# Nanobody variants against a 4-fold beta flower protein

The target is a bacterial 4-fold beta flower domain-containing protein.

Target sequence: MTIVHNLFDSSGEWIAFRIGKNIYNSDADWIGWLPWDDNDVVTTDGEYLGTITNENRLYYFSSKPYRGYPGYPGYPGYPGYPGYPGFAGYSPLPFGAEDVILPKPE

Starting nanobody, numbered sequentially along the chain: EVQLVESGGGVVQPGGSLRLSCAASGFSVGSSAMYWYRQAAGIERELIASITPDGRTYYVDSVKGRFTISRDNSENTMYLQMNSLRAEDTGLYYCAASVLQSIYETALYWGQGTLVTVSS

Modelled complex:
Amino acid sequence: MTIVHNLFDSSGEWIAFRIGKNIYNSDADWIGWLPWDDNDVVTTDGEYLGTITNENRLYYFSSKPYRGYPGYPGYPGYPGYPGYPGFAGYSPLPFGAEDVILPKPE
Amino acid sequence: EVQLVESGGGVVQPGGSLRLSCAASGFSVGSSAMYWYRQAAGIERELIASITPDGRTYYVDSVKGRFTISRDNSENTMYLQMNSLRAEDTGLYYCAASVLQSIYETALYWGQGTLVTVSS
Repeated sequence: MTIVHNLFDSSGEWIAFRIGKNIYNSDADWIGWLPWDDNDVVTTDGEYLGTITNENRLYYFSSKPYRGYPGYPGYPGYPGYPGYPGFAGYSPLPFGAEDVILPKPE
Repeated sequence: EVQLVESGGGVVQPGGSLRLSCAASGFSVGSSAMYWYRQAAGIERELIASITPDGRTYYVDSVKGRFTISRDNSENTMYLQMNSLRAEDTGLYYCAASVLQSIYETALYWGQGTLVTVSS
């Protein structure tokens, strides 16, 4: 059994999902991954994308320092479309955060 | 309690047909995204077909026009109709399902696989 973790913006819209260390947009395109043992997400090029926070919200924190290039993990394959999970509802953005800007898929 | 049981695999000649079944329990096939994966020897599993709750389908290029995914909600079963089989279609075929646990988590369940051998 594999767990898909659904991710939302502050408005409650489903914008992404995580399987293991990999992050996909809602069309199931691979857009990033978790290279460290925390919730910081980088793009496939290793640029900070955002942080997974409470209630599975994916936000960009402007105060995040550069953490070095984490390497390239390799394309993990097409994961299949997992289905629309529903609307998570509004949650106010934390201080210093904004909704992520998702990269174009490679 | 979620279970997926594949059946219908076997040995078939090139150009032949097989119909695979995936009997589901513990969830409704009509409410979940469902998938067929294929694993050939020495290769990672490949998604070959899927069907969404609203009926949208996906097929990998190598099976388009030859394989058809479908489901029967009254029997809670998904099918893969495989026509014009080729030697490269030999492999272990898995069904899988995405079952929503909450808005935050969807579980992906796997069957045990059924073997298809295309051989003269």

All structures and binding outcomes here are computed predictions, untested by experiment.

## Trial 1

In the binder's CDR3, Y104 rests against target F8, E55 and N56, while its backbone hydrogen-bonds to N6 and N56. What does removing its hydroxyl with Y104F do?

Result: Predicted affinity is about the same, so the starting nanobody remains the parent sequence. Phenylalanine keeps all these contacts, suggesting that the hydroxyl adds little.

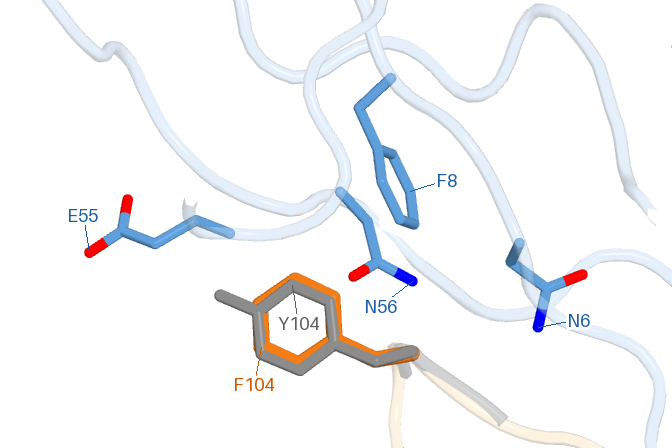
Y104F, with the old side chain gray, the new one orange, and target N6, F8, E55 and N56 blue. The close-ups each come from a single predicted structure, whose polar contacts are dashed; the discussion ignores those that don't recur across predictions.

## Trial 2

The binder's Y35, in CDR1, lies against target G80 and hydrogen-bonds to the Y81 backbone. How does Y35L fare?

Result: It ranks level with the parent sequence. Leucine only grazes target Y81, but binder L108 and W110 now meet target G80, which may compensate.

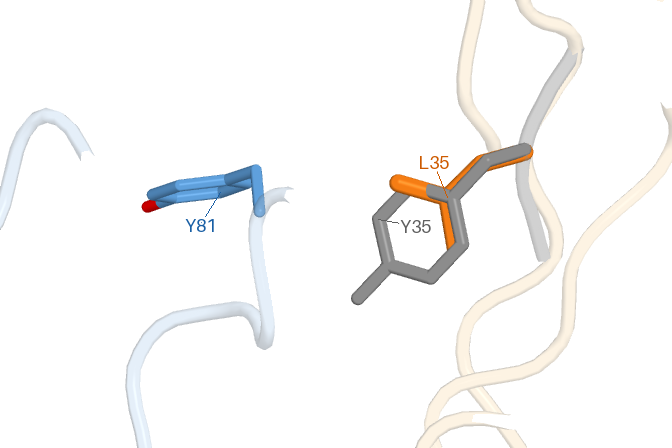
Y35L near target Y81, with the old binder laid onto the new pose.

## Trial 3

Y104H puts a smaller, more polar ring where the binder's tyrosine meets target F8, E55 and N56. What follows?

Result: There is no clear predicted gain or loss. Histidine gives up F8 but hydrogen-bonds to the E55 backbone, possibly an even trade.

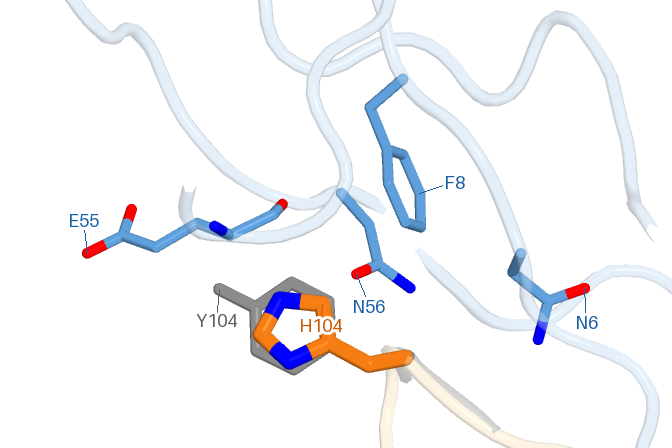
Y104H with target N6, F8, E55 and N56.

## Trial 4

What if Y104R swaps that same binder ring, beside target F8, E55 and N56, for a flexible, positive side chain?

Result: The ranking hardly moves. Arginine loses F8 but retains E55, N56 and the backbone hydrogen bonds, so an aromatic ring appears optional.

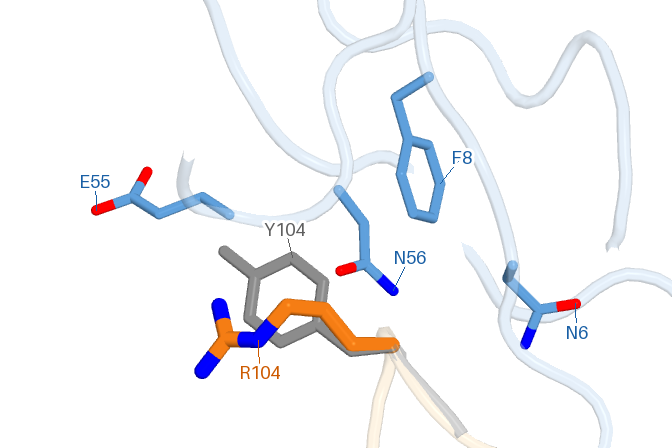
Y104R beside target N6, F8, E55 and N56.

## Trial 5

Binder Y35 touches target G80 and bonds to the Y81 backbone. How does the replacement Y35R compare?

Result: It is predicted to bind about as well. Arginine still touches G80 and bonds to the backbones of target P79 and Y81. Backbone carbonyls suit its donor groups, though the cost of partly burying a charge may cancel any benefit.

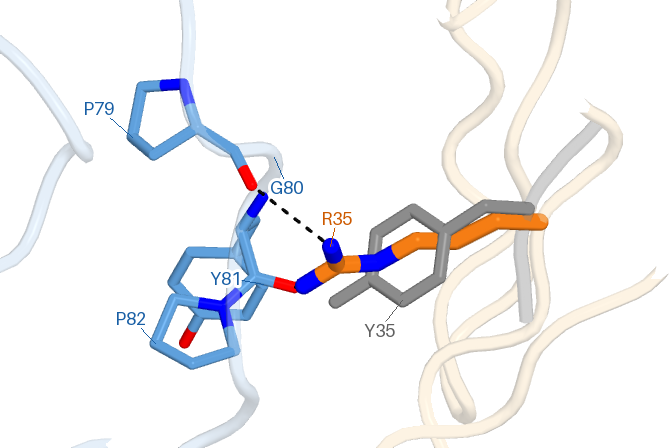
Y35R with target P79, G80, Y81 and P82.

## Trial 6

Y104T shortens the binder side chain that spans target F8, E55 and N56. What is the effect?

Result: Predicted affinity holds steady. Threonine keeps only the N56 contact and the backbone pairing with target N6, which suggests that tyrosine's wider reach is dispensable here.

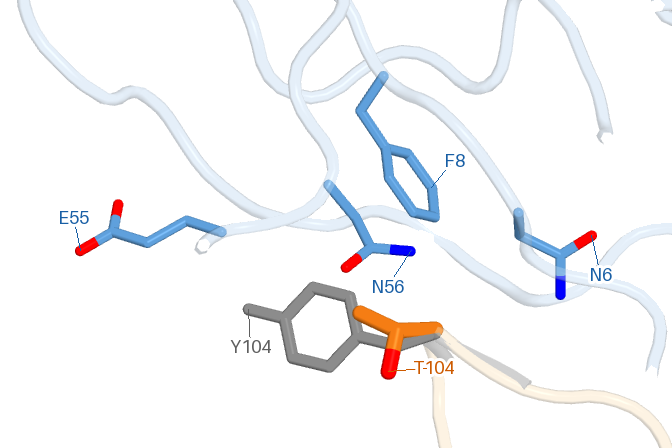
Y104T near target N6, F8, E55 and N56.

## Trial 7

Y35F removes the hydroxyl linking binder Y35 to the backbone of target Y81. Does the ranking change?

Result: Not appreciably. The ring lies against target G80 and Y81, and this contact seems enough to stand in for the hydrogen bond.

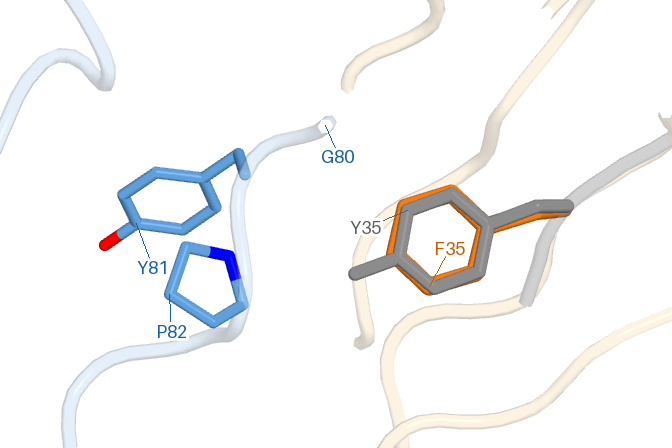
Y35F with target G80, Y81 and P82.

## Trial 8

S102, in the binder's CDR3, only brushes target N6. What happens with the longer, charged side chain of S102R?

Result: The variant is predicted to bind worse and is set aside. Arginine finds no lasting partner on the target. It may disturb the loop, but the contacts alone do not explain the loss.

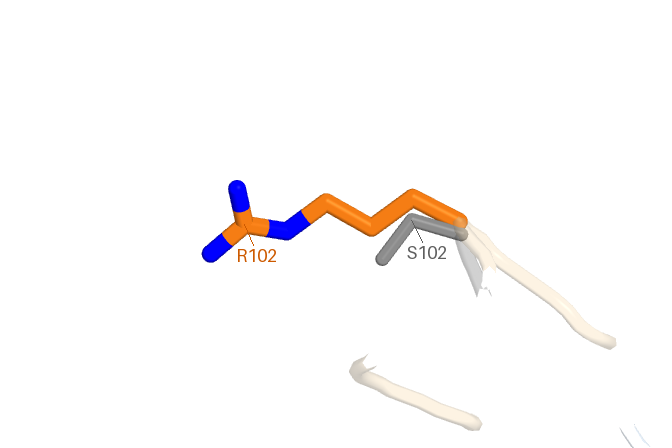
S102R, with no target residue close enough to draw.

## Trial 9

In CDR3, binder L108 touches target T2 and pairs with its backbone. What comes of moving the side chain's branch point with L108I?

Result: A predicted gain, and this variant becomes the parent sequence. Isoleucine keeps the T2 interactions and also reaches target V4, while binder W110 gains a hydrogen bond to T2. Beta-branched residues favor extended backbones, which probably suits pairing with this target strand.

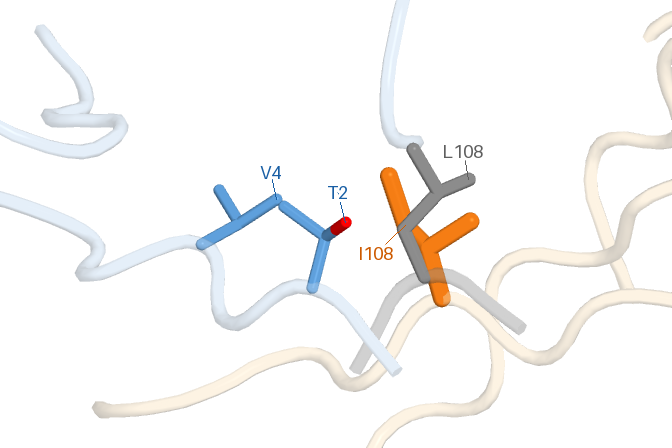
L108I beside target T2 and V4.

## Trial 10

The neighboring binder residue, A107, sits against target M1. How does the bulkier A107V rank?

Result: About even with the parent sequence, so alanine stays. Valine adds a nonpolar contact with target I3, apparently too little to matter.

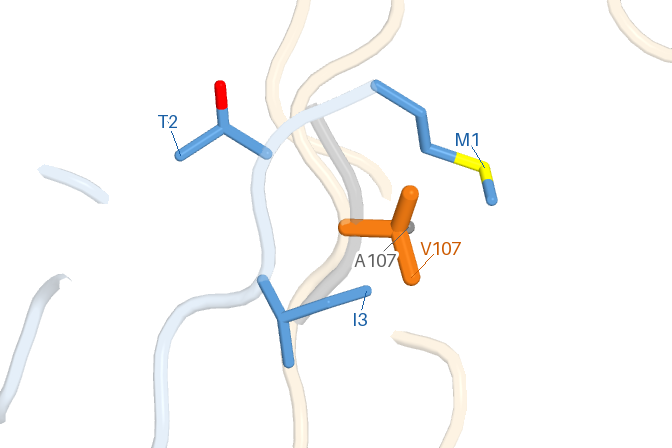
A107V with target M1, T2 and I3.

## Trial 11

Binder I108 covers target T2 and V4. What does the small, polar replacement I108S do?

Result: Predicted affinity is far lower, and isoleucine is retained. Serine keeps the backbone pairing and adds its own hydrogen bond to the T2 backbone, but the V4 contact and binder W110's bond to T2 disappear. Well-shaped nonpolar bulk seems more valuable here than an added polar bond.

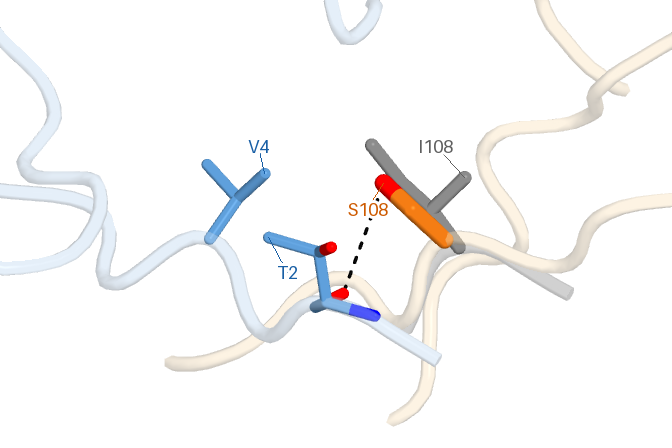
I108S near target T2 and V4.

## Trial 12

The binder's I103, in CDR3, nestles against target F8, F87 and A88, with its backbone bonded to N6. What if I103V trims it by one carbon?

Result: The prediction is essentially unchanged, and I103 stays. Valine keeps N6, F8 and A88 and trades F87 for target P85 and G86, so this largely nonpolar patch appears to accept either shape.

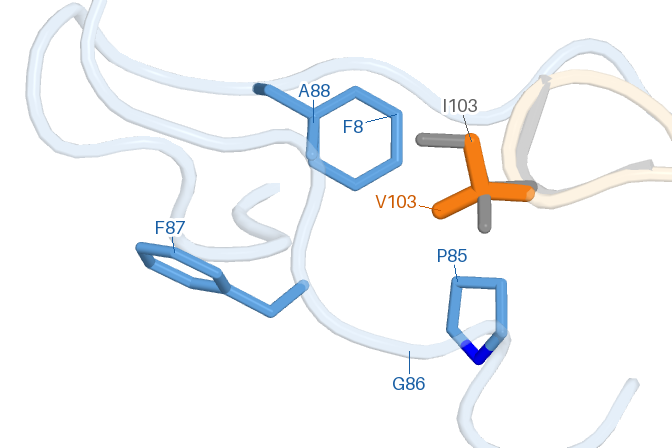
I103V among target F8, P85, G86, F87 and A88.

## Trial 13

Y104I places a branched, nonpolar side chain where binder Y104 contacts target F8, E55 and N56. How does it compare?

Result: It ranks lower and is dropped. Isoleucine still pairs with target N6 and touches N56, but loses F8, E55 and the backbone bond to N56. Threonine loses the same contacts harmlessly in the earlier parent sequence, so they cannot be the whole explanation. Perhaps a pure aliphatic group suits these polar neighbors poorly.

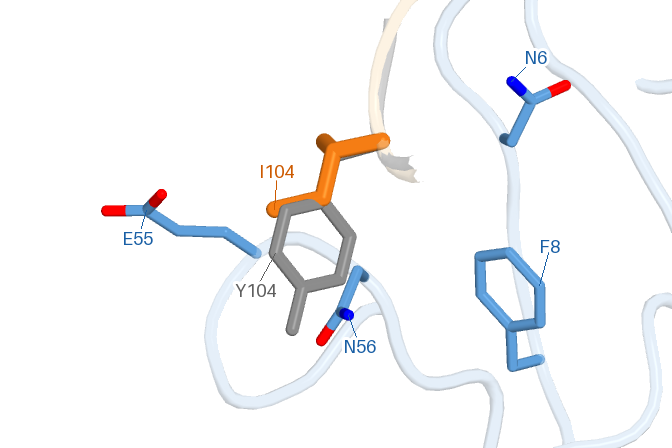
Y104I with target N6, F8, E55 and N56.

## Trial 14

Binder Y104 lies against the target's acidic E55, as well as F8 and N56. What does a positive charge, through Y104K, bring?

Result: No real change in predicted affinity, so tyrosine remains. Lysine forms a salt bridge with E55 and keeps the backbone bonds, but loses F8. Competition from water may limit the salt bridge's value.

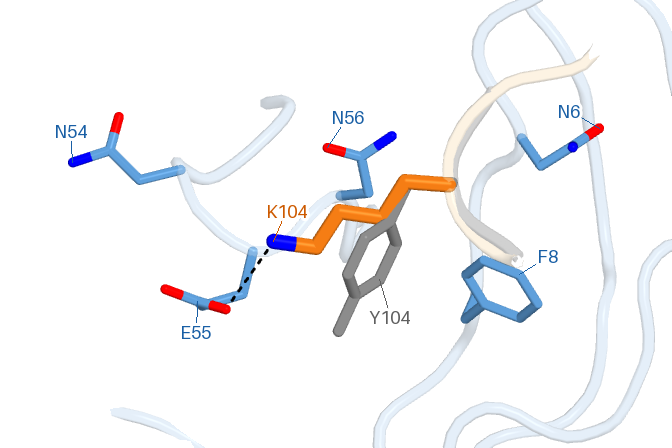
Y104K with target N6, F8, N54, E55 and N56.

## Trial 15

In the binder's CDR3, S98 sits against target P82. How does S98R fare?

Result: The predicted loss is large, and serine is kept. Arginine maintains the P82 contact and bonds to the backbones of target P79 and G80, yet binder W110 loses its bond to target T2. Accommodating so large a charged group may unsettle the interface elsewhere.

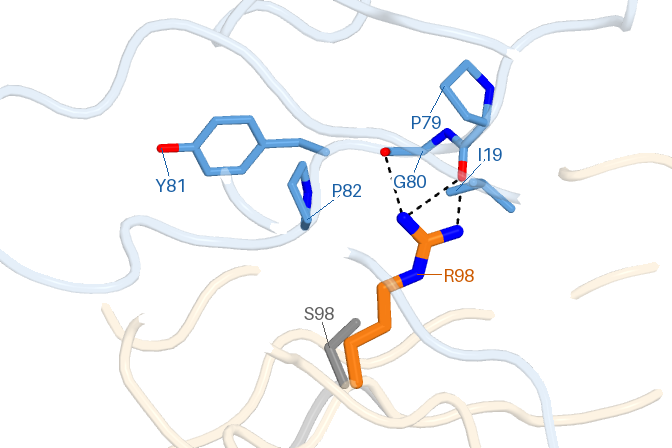
S98R with target I19, P79, G80, Y81 and P82.

## Trial 16

I103W brings a large aromatic ring to where binder I103 meets target F8, F87 and A88. What is the outcome?

Result: The variant ranks far lower and is discarded. Tryptophan touches target F8, N56 and A88 but loses F87 and the backbone bond to N6. Binder Y104 also loses F8, E55 and its backbone bond to N56, suggesting that the ring crowds its neighbor out of place.

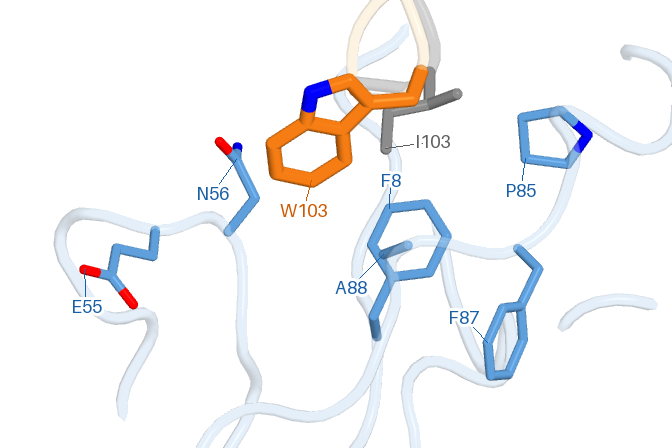
I103W among target F8, E55, N56, P85, F87 and A88.

## Trial 17

A33, in the binder's CDR1, makes only glancing contact with target Y81 and P82. What does enlarging it with A33V do?

Result: The variant is predicted to bind better and becomes the parent sequence. Valine's contacts remain light but extend to target G83, and binder S98 gains a hydrogen bond to the P82 backbone. The benefit may be indirect, with valine helping to seat the target loop against CDR3.

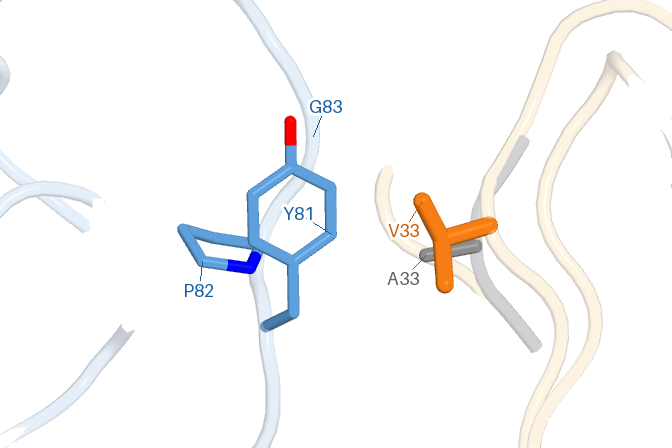
A33V beside target Y81, P82 and G83.

## What this target wants from a binder

The best design overall carries L108I and A33V. It ranks far higher than the start, and its interface is predicted with confidence.

Final sequence: EVQLVESGGGVVQPGGSLRLSCAASGFSVGSSVMYWYRQAAGIERELIASITPDGRTYYVDSVKGRFTISRDNSENTMYLQMNSLRAEDTGLYYCAASVLQSIYETAIYWGQGTLVTVSS

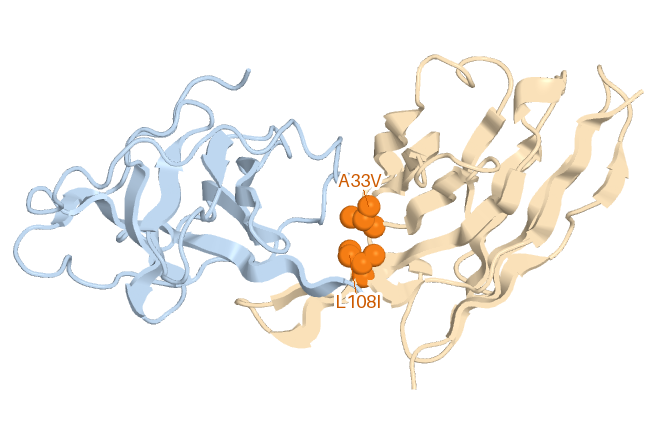
The final complex, with the target pale blue, the binder pale orange and the side chains changed by A33V and L108I as orange spheres.

The predictions favor a CDR3 that runs along the target's first strand, with the backbones of binder positions 104, 106 and 108 bonded to target N6, V4 and T2 respectively. At binder 108 they prefer isoleucine, which reaches target V4, and at 103 a compact, branched nonpolar residue against target F8 and A88. Binder 104 accepts aromatic, positive or small polar side chains, and 107 takes alanine or valine.

Along the target loop from Y78 to P85, the predictions favor valine over alanine at binder 33 and serine over arginine at 98, while 35 tolerates varied chemistry. Binder L47 and Y58 meet target Y78, binder T52 meets Y81, and binder L100 meets P85, though their preferences are untested.

The replacements to avoid are S102R and Y104I and, above all, I108S, S98R and I103W. In these models, a side chain's fit appears to count for more than an extra hydrogen bond or salt bridge.